A nanobody against a PadR-family regulator: mutations at the interface, round by round

The target, a PadR family transcriptional regulator from Ignisphaera aggregans (possibly one domain of it), has this sequence: MSSSKALRRLLRKLTVEILWIYVVRVLMSFGPMRAYEIKKKISEVFELRVPTITVYTVIYRLCNEGLLESVRIGAEVMYRVTDKGVEEFAKALEFLDKTISKLKQ
The binder is a nanobody of 126 residues, numbered sequentially along the chain, and it starts as: EVQLQASGGGLVQAGGSLRLSCAASGRTGFLAVMAWFRQAPGKEREFVTAISRRDGITSYTDSVKGRFTISRDNAKNTVYLEMNSLKPEDTAVYYCATGYNRDPDTFSREDAYQYWGQGTQVTVSS

Folding the sequences together gives this model.
């Protein structure tokens, strides 16, 4: 009953390797939040088990690329998606949608 | 990129009605919500109403409930705002907005929307 190696690789590639898409998605869906809350929302919404360090590493890289930014709201440091982050996310979704459509032809 | 074009504003007497429309173009395929905000002279922009593109869940600010109705035509990427029983207090520039926020609790938050139209003037005379 196991999936093939090829399918398991696809599943890993579309979750862990593109985790940034899920990070951006939850921030766009629910608004700014702390890094811990981002991990929690990804688990709740997408049922993905992702190590804490992996989520924090992705958040750090997204900030360095300018797709996220940290903001201080009250006493907490939170993360929000920048205009650049929104644009890159929309491009990623369009690419995935077109790719799936072509694969089904 | 998404472009929004709002139209339908004008001058109307108190008690009258107007219908606004807002059409979206560009990369619209994953937009989640369409909303109307308004800004009266000298005031901050405020939430009026929003509608989810997928399930049609609506949200209204209290001052317009029962008088304003938002509706959608997803095939045209357009939303409409029917404004009835208009009051001078409704005088404002009305802006449509859209984005990817899916949580209804975010529909009233101006900072949750990524794309904004240029607005259409609504003037209600007493």
């Amino acid at each position: 009953m196991s999936s093939s190696k090829a399918l398991r690789r696809l599943l890993r590639k579309l979750t862990v390797e593109i985790l940034w898409i899920y990070v951006v998605r939850v921030l766009m869906s629910f608004g700014p939040m702390r890094a811990y809350e981002i991990k929690k929302k990804i688990s709740e919404v997408f049922e993905l088990r992702v190590p804490t360090i992996t989520v924090y590493t992705v958040i750090y890289r997204l900030c360095n690329e300018g797709l996220l930014e940290s903001v201080r709201i009250g006493a907490e440091v939170m993360y929000r998606v920048t205009d650049k982050g929104v644009e890159e996310f929309a491009k990623a979704l369009e690419f995935l949608d077109k790719t799936i459509s072509k694969l089904k032809q | 990129e998404v472009q929004l074009q709002a139209s339908g504003g004008g001058l109307v007497q108190a008690g009258g009605s107007l219908r606004l429309s807002c059409a979206a173009s560009g990369r619209t395929g994953f937009l989640a919500v369409m909303a109307w905000f308004r800004q009266a002279p000298g005031k901050e922009r405020e939430f009026v109403t929003a509608i989810s593109r997928r399930d049609g869940i609506t949200s209204y600010t209290d001052s317009v409930k029962g008088r304003f109705t938002i509706s959608r035509d997803n095939a045209k990427n357009t939303v409409y705002l029917e404004m009835n029983s208009l009051k001078p207090e409704d005088t404002a520039v009305y802006y449509c907005a859209t984005g990817y926020n899916r949580d209804p609790d975010t529909f009233s938050r101006e900072d949750a929307y990524q794309y904004w139209g240029q607005g259409t003037q609504v003037t209600v005379s007493s």

The site is a mostly helical face of the target. Arg25, Met28, Ser29 and Phe30 lie on one helical stretch and Asp83, Val86, Glu87, Phe89 and Ala90 on another, with Gly31, Pro32 and Thr82 in loops and Ile73 and Val81 on strands. It is largely greasy, with a few charges. The starting nanobody meets it mainly through CDR3, with help from Arg27 and Phe30 in CDR1. All structures and outcomes here are computed, the outcomes being judged from the predicted binding interface; nothing has been measured, and whether any design really binds is unknown.

The first round combines Tyr100Val, Arg102Gly and Tyr115Phe, all in CDR3. Predicted affinity for the target: worsened, so the starting design stays. Tyr100 had lain against the target's Met28 and Val86, its backbone hydrogen-bonded to Arg25, while Arg102 sat against Arg25 despite the like charge. The variant's pose is too uncertain to read new contacts from. Losing the bulk of Tyr100 may matter, but the three mutations cannot be separated.

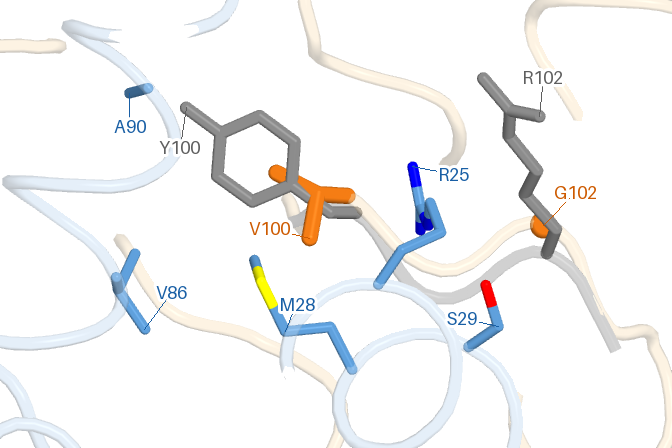
Tyr100Val and Arg102Gly, laid onto the earlier design's pose, with old side chains gray, new ones orange and the target's Arg25, Met28, Ser29, Val86 and Ala90 blue. Here and below, any dashes link polar atoms that lie close in one sampled model; the text counts only contacts that most of the models share.

Next comes Asp103Arg, alone, in CDR3. Where it is made, the binder's predicted affinity slips, and the mutation is dropped. Asp103 had rested against the target's Phe30; no reliable pose shows what Arg103 does instead. One plausible reason is charge: the new arginine sits beside the binder's Arg102, already close to the target's Arg25.

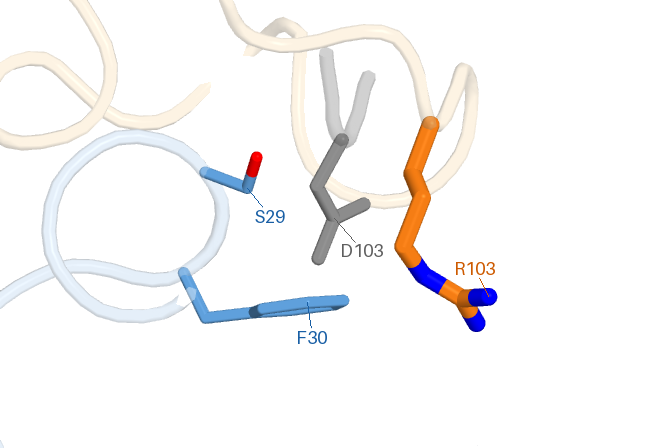
Asp103Arg, with the target's Ser29 and Phe30.

The third round takes Phe30Leu in CDR1, Ile57Ser in CDR2 and Asp111Leu in CDR3. Should all three be made, recognition of the target is predicted to improve, and they are carried forward. Phe30 had touched only the target's Leu93; Leu30 settles among Met28, Phe89 and Ala90. Asp111 had no steady contact, whereas Leu111 lies on Ile73, a better match for a greasy side chain. Position 57 touches nothing before or after. Gln114 also gains a side-chain hydrogen bond to the backbone of Val81. Which mutation contributes most is unresolved.

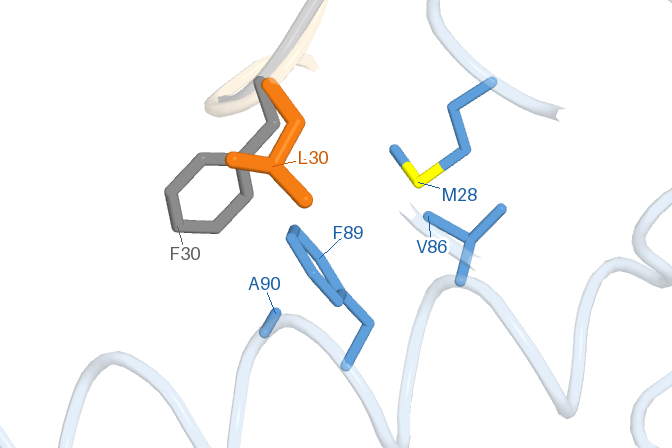
Phe30Leu, the old binder laid onto the new pose, with the target's Met28, Val86, Phe89 and Ala90.

Then Arg109Leu, a single mutation in CDR3. Judged against the best design so far, this variant's hold on the target is predicted to be looser, and Arg109 is kept. The arginine made only slight contact with the target's Phe30 and Pro32, and the leucine makes no steady contact at all. Losing so light a touch explains the result only in part.

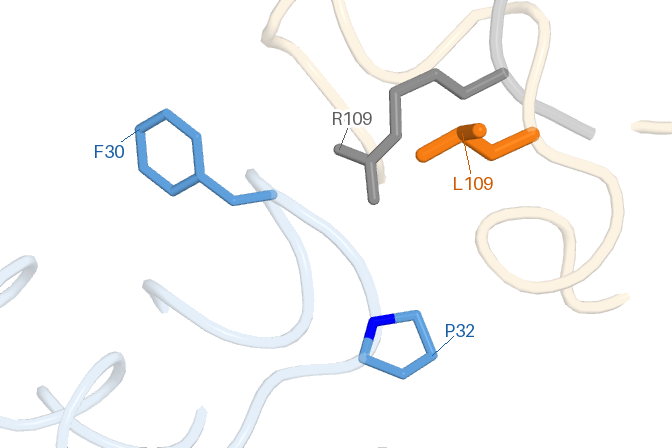
Arg109Leu, with the target's Phe30 and Pro32.

Tyr100Arg follows, again alone. With it, the predicted affinity of the binder for the target falls sharply, and Tyr100 stays. The tyrosine still lies on Met28 and Val86, with its backbone bonded to Arg25. The arginine variant has no dependable pose, but a positive charge is a likely poor fit for a greasy spot with the target's own Arg25 nearby.

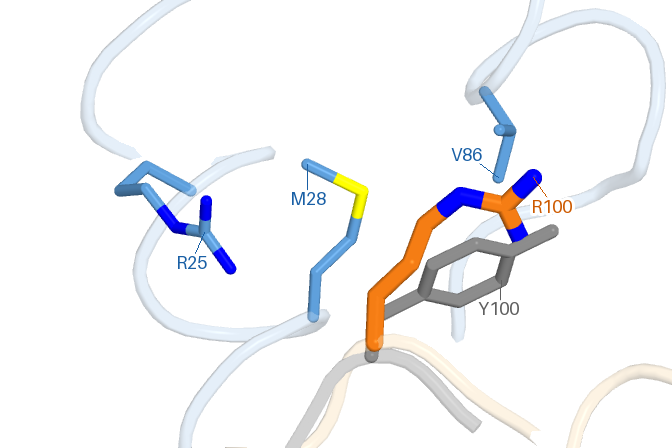
Tyr100Arg, with the target's Arg25, Met28 and Val86.

Gln114Met, near the end of CDR3, is the sixth round's only mutation. Set against the best design so far, it is predicted to outperform it, and it is carried forward. Gln114 had bonded through its side chain to the backbone of Val81; Met114 gives that up and lies on Val86 instead. An unbranched greasy side chain probably suits this valine better than a polar one. Elsewhere, the binder's Arg27 now forms a salt bridge with Glu87.

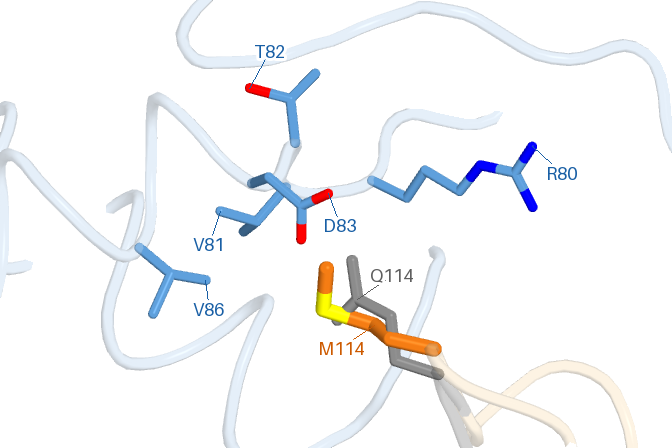
Gln114Met, with the target's Arg80, Val81, Thr82, Asp83 and Val86.

In CDR3 again, the next round makes Arg102Asp, Asp103Arg and Phe107Tyr together. Predicted affinity for the target: improved, and all three are kept. Arg102 had faced Arg25 with like charge; Asp102 forms a salt bridge with it. Asp102 also keeps a backbone-to-backbone hydrogen bond with Ser29 and adds one from its side chain. Arg103 lies on Phe30, as Asp103 did, though it loses its own backbone bond to Ser29. Position 107 has no steady contact either way. The reversed charge at 102 is the likeliest source of the gain, though nothing here isolates it. It may also be why Arg103, unfavorable beside Arg102, is tolerated now.

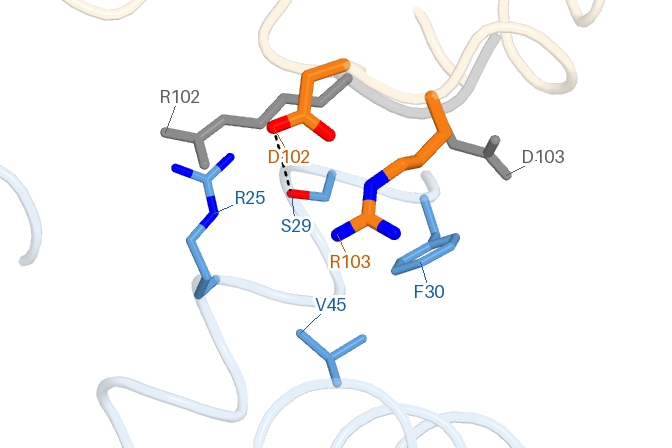
Arg102Asp and Asp103Arg, with the target's Arg25, Ser29, Phe30 and Val45.

Tyr100Asp tests the tyrosine once more, by itself. Where it is made, the binder's predicted affinity slips a long way, and the mutation is discarded. Tyr100 lies on Met28 and Val86. No trustworthy pose exists for Asp100, but a small, charged side chain is poorly matched to those two greasy residues, whatever the sign of its charge.

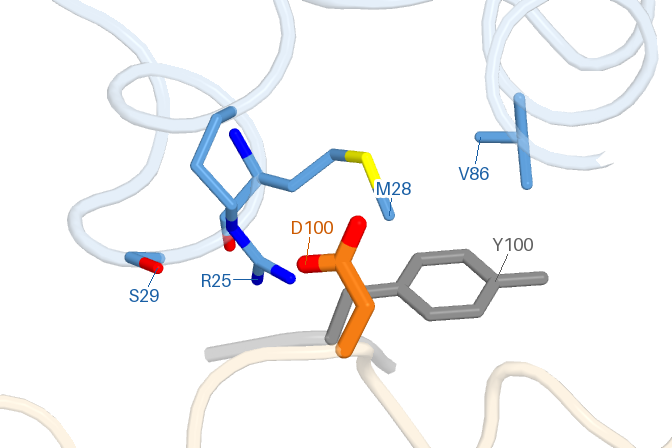
Tyr100Asp, laid onto the earlier design's pose, with the target's Arg25, Met28, Ser29 and Val86.

Ser108Gly is another lone CDR3 mutation. Should it be made, recognition of the target is predicted to continue about unaltered, and the best design so far keeps its serine. Neither residue has a steady contact with the target, which fits the absence of any clear effect.

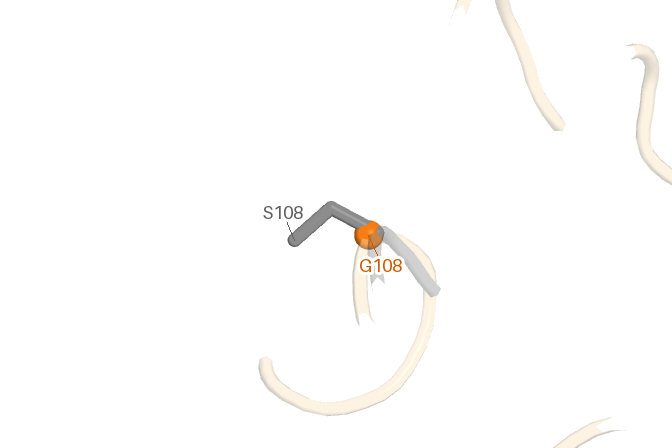
Ser108Gly, with no target residue close enough to be drawn.

The tenth round joins Leu30Arg in CDR1 to Arg103Lys and Tyr115Trp in CDR3. Judged against the best design so far, the hold of this variant is predicted to be looser, and none of it is kept. Leu30 had lain on Phe89 and Ala90; Arg30 keeps only Ala90. Lys103 holds Phe30 and adds Ser29. Trp115 stays on Asp83 but loses the hydrogen bond Tyr115 made there. Arg109 gains a bond to the backbone of Pro32. The lost contacts with Phe89 and Asp83 may outweigh these gains.

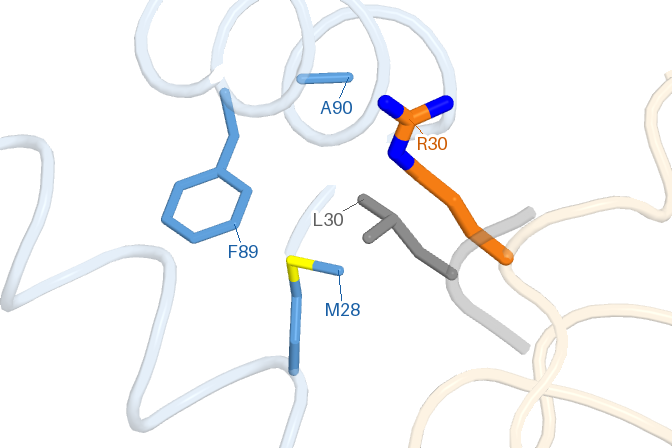
Leu30Arg, with the target's Met28, Phe89 and Ala90.

Thr106Asn, in CDR3, is made singly. With it, the predicted affinity of the binder for the target falls, and Thr106 remains. Asn106 still touches Phe30, and its side chain gains a hydrogen bond to the backbone of Ser29. Yet the neighboring Asp102 loses its own backbone bond to Ser29 and its close contact there. The new bond apparently comes at the expense of a better arrangement.

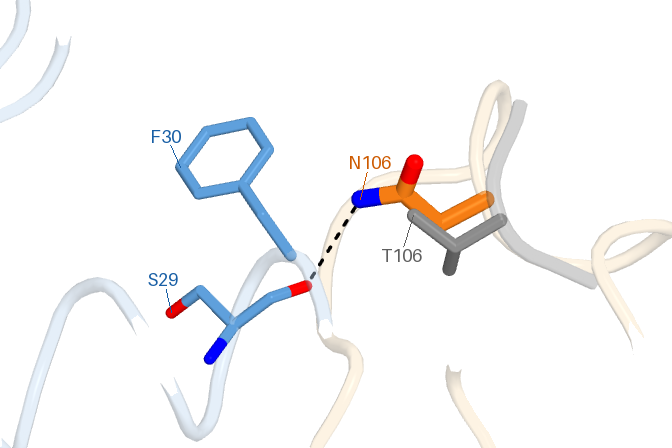
Thr106Asn, with the target's Ser29 and Phe30.

Leu30Met, Arg109Val and Tyr115Arg come as a set. Against the best design so far, the set is predicted to underperform, and it is set aside. Met30 keeps the contacts with Phe89 and Ala90, and Met114 adds Thr82. Arg109 had bonded through its side chain to the backbone of Phe30, and Val109 reaches nothing. Arg115 exchanges tyrosine's hydrogen bond and packing at Asp83 for a salt bridge. The loss at 109 is one possible cause, but the contacts don't settle it.

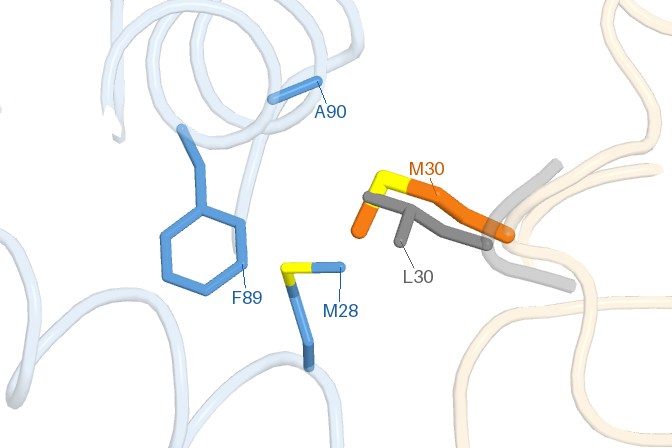
Leu30Met, with the target's Met28, Phe89 and Ala90.

Asp102Ala, Leu111His and Met114His change three CDR3 positions at once. Predicted affinity for the target: much worsened, and the set is rejected. Ala102 loses the salt bridge to Arg25 and the bonds to Ser29, leaving a faint touch. His111 keeps Ile73 and adds Pro32, but His114 no longer lies on Val86. Losing the charge pair is probably costly, though the blame can't be divided.

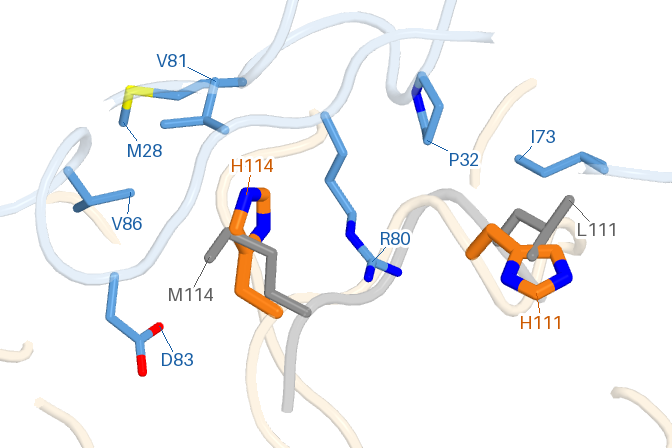
Met114His and Leu111His, with the target's Met28, Pro32, Ile73, Arg80, Val81, Asp83 and Val86.

Three adjacent residues change next: Asn101Asp, Asp102Asn and Arg103Pro. Where they are made together, the binder's predicted affinity slips badly, and the best design so far stands. Asn101 pairs with Met28 backbone to backbone, Asp102 holds Arg25 and Ser29, and Arg103 lies on Phe30. The new pose is too uncertain to show what survives. Asn102 lacks the charge to pair with Arg25, and proline restricts the backbone; either could contribute.

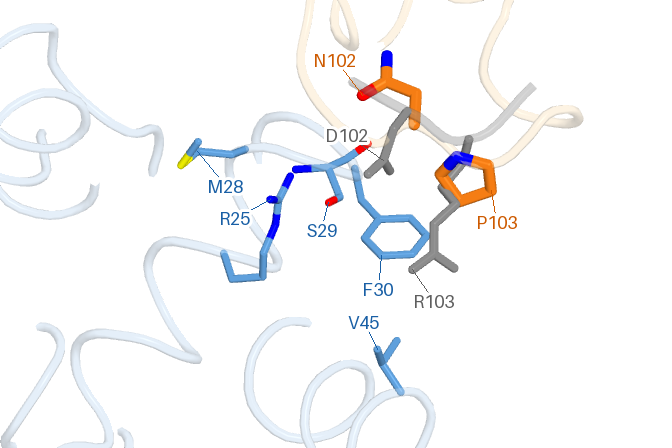
Arg103Pro and Asp102Asn, with the target's Arg25, Met28, Ser29, Phe30 and Val45.

Asn101Tyr, Ala112Phe and Met114Tyr put three aromatic rings into CDR3. Should they be made, recognition of the target is predicted to deteriorate severely, and they are not kept. Ala112 only grazes Gly31 and Pro32, while Met114 lies on Val86. The model gives no dependable pose, so crowding by the larger side chains is a reasonable guess and no more.

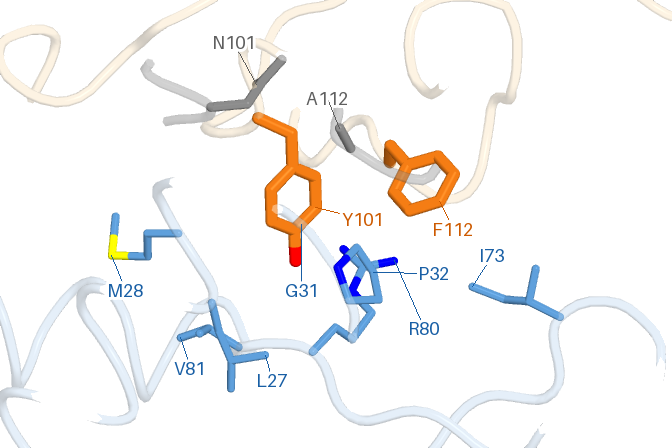
Asn101Tyr and Ala112Phe, with the target's Leu27, Met28, Gly31, Pro32, Ile73, Arg80 and Val81.

Tyr100Ile, Arg103Thr and Arg109Lys are combined next. Judged against the best design so far, this variant's hold is predicted to be far looser, and it goes no further. Ile100 keeps Met28 but loses Val86. Thr103 stays on Phe30 and gains two hydrogen bonds to the backbone of Ser29, while Lys109 loses Arg109's bond to Phe30. Leu30 also drops Phe89. The smaller side chain at 100 may leave Val86 uncovered, but the shares are unclear.

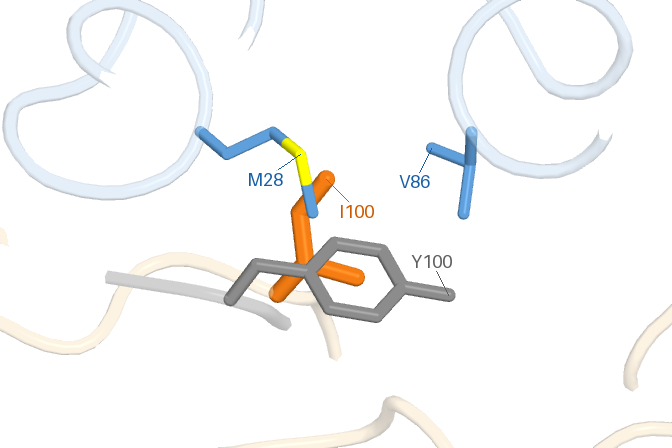
Tyr100Ile, with the target's Met28 and Val86.

Arg54Tyr in CDR2 joins Asp102His and Arg109Glu in CDR3. With them, the predicted affinity of the binder for the target falls steeply, and all three are dropped. Tyr54 removes a like charge near Arg25 but makes no steady contact. His102 keeps a hydrogen bond to Ser29 without the salt bridge to Arg25, and Glu109 loses the bond to Phe30. Met114 gains Thr82 and Asp83, while Leu30 loses Phe89. The missing charge pair is again a likely factor.

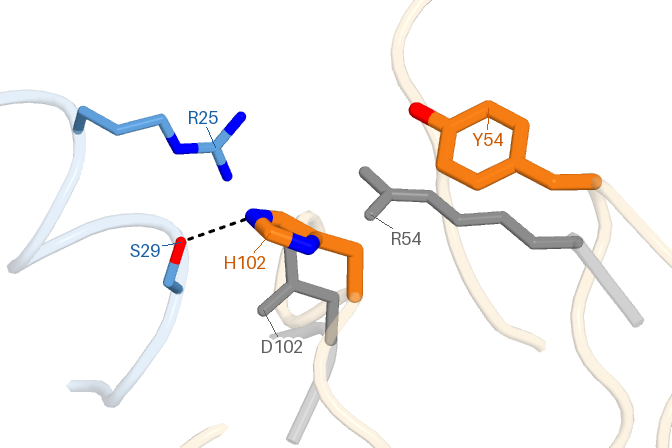
Asp102His and Arg54Tyr, with the target's Arg25 and Ser29.

Thr106Ala, Leu111Glu and Tyr115Asp form the following set. Against the best design so far, it is predicted to underperform by a wide margin, and it is refused. Thr106 touches Phe30, Leu111 lies on Ile73, and Tyr115 bonds to Asp83. No reliable pose replaces these. Asp115 would put a negative charge near the target's Asp83, and that repulsion is a plausible contributor.

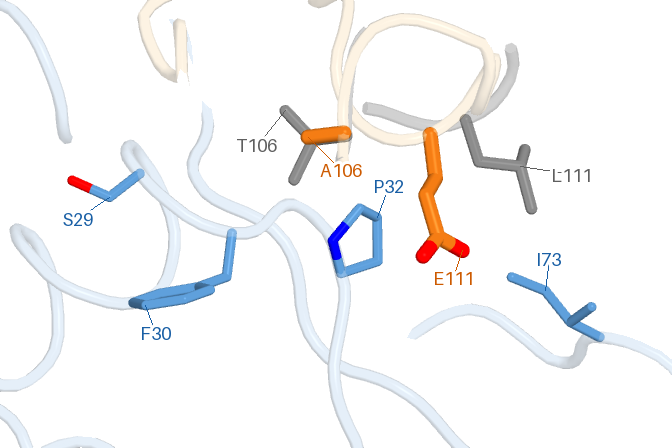
Leu111Glu and Thr106Ala, laid onto the earlier design's pose, with the target's Ser29, Phe30, Pro32 and Ile73.

Arg103Lys, Ala112Val and Tyr115Val are made together in CDR3. Predicted affinity for the target: greatly worsened, and the best design so far is unchanged. Lys103 keeps Phe30, and Val112 gains Phe30 and Gly31. Val115, however, loses Asp83 altogether, and Asp102 loses its salt bridge to Arg25 along with its backbone bond to Ser29. Those polar losses probably outweigh the added greasy contact.

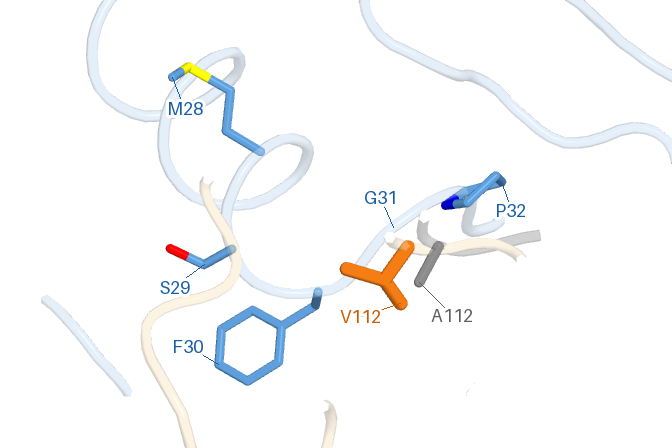
Ala112Val, with the target's Met28, Ser29, Phe30, Gly31 and Pro32.

The overall best is therefore the design from the seventh round, predicted to be far better than the start. It carries Phe30Leu, Ile57Ser, Arg102Asp, Asp103Arg, Phe107Tyr, Asp111Leu and Gln114Met: EVQLQASGGGLVQAGGSLRLSCAASGRTGLLAVMAWFRQAPGKEREFVTAISRRDGSTSYTDSVKGRFTISRDNAKNTVYLEMNSLKPEDTAVYYCATGYNDRPDTYSRELAYMYWGQGTQVTVSS

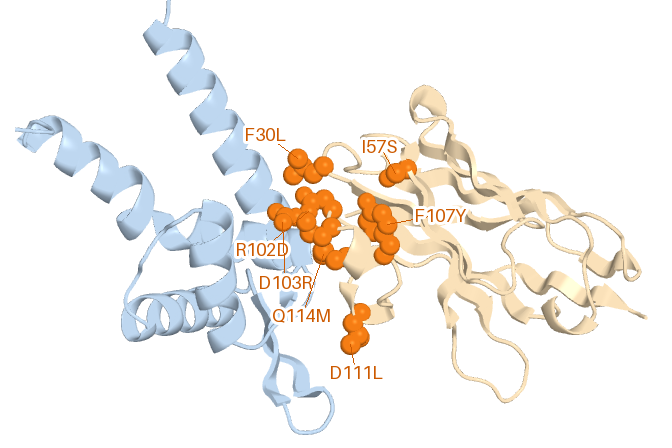
The whole final complex, target pale blue and binder pale orange, with the side chains that differ from the start as orange spheres.

What the predictions favor is a CDR3 that matches this site's greasy patches while answering its few charges. Position 100 wants a large aromatic: tyrosine covers Met28 and Val86, and arginine and aspartate each fail there alone. Position 114 favors methionine on Val86, the one gain seen from a single mutation. Leucine at 30 and 111 suits Phe89, Ala90 and Ile73, though both arrived in one set.

Position 102 favors aspartate, opposite Arg25 and beside Ser29; every set that replaces it fares far worse, always with other changes present. Arginine at 103 looks useful only with that aspartate next to it. Thr106 and Arg109 are best left alone, since a single mutation at each lowers the prediction. Tyr115, bonded to Asp83, is also worth keeping, though it was only ever changed in company.

The things to avoid are charge or lost bulk at 100, like charge facing Arg25 or Asp83, and new contacts bought by disturbing Asp102. Positions such as 108, which touch nothing, offer little to gain.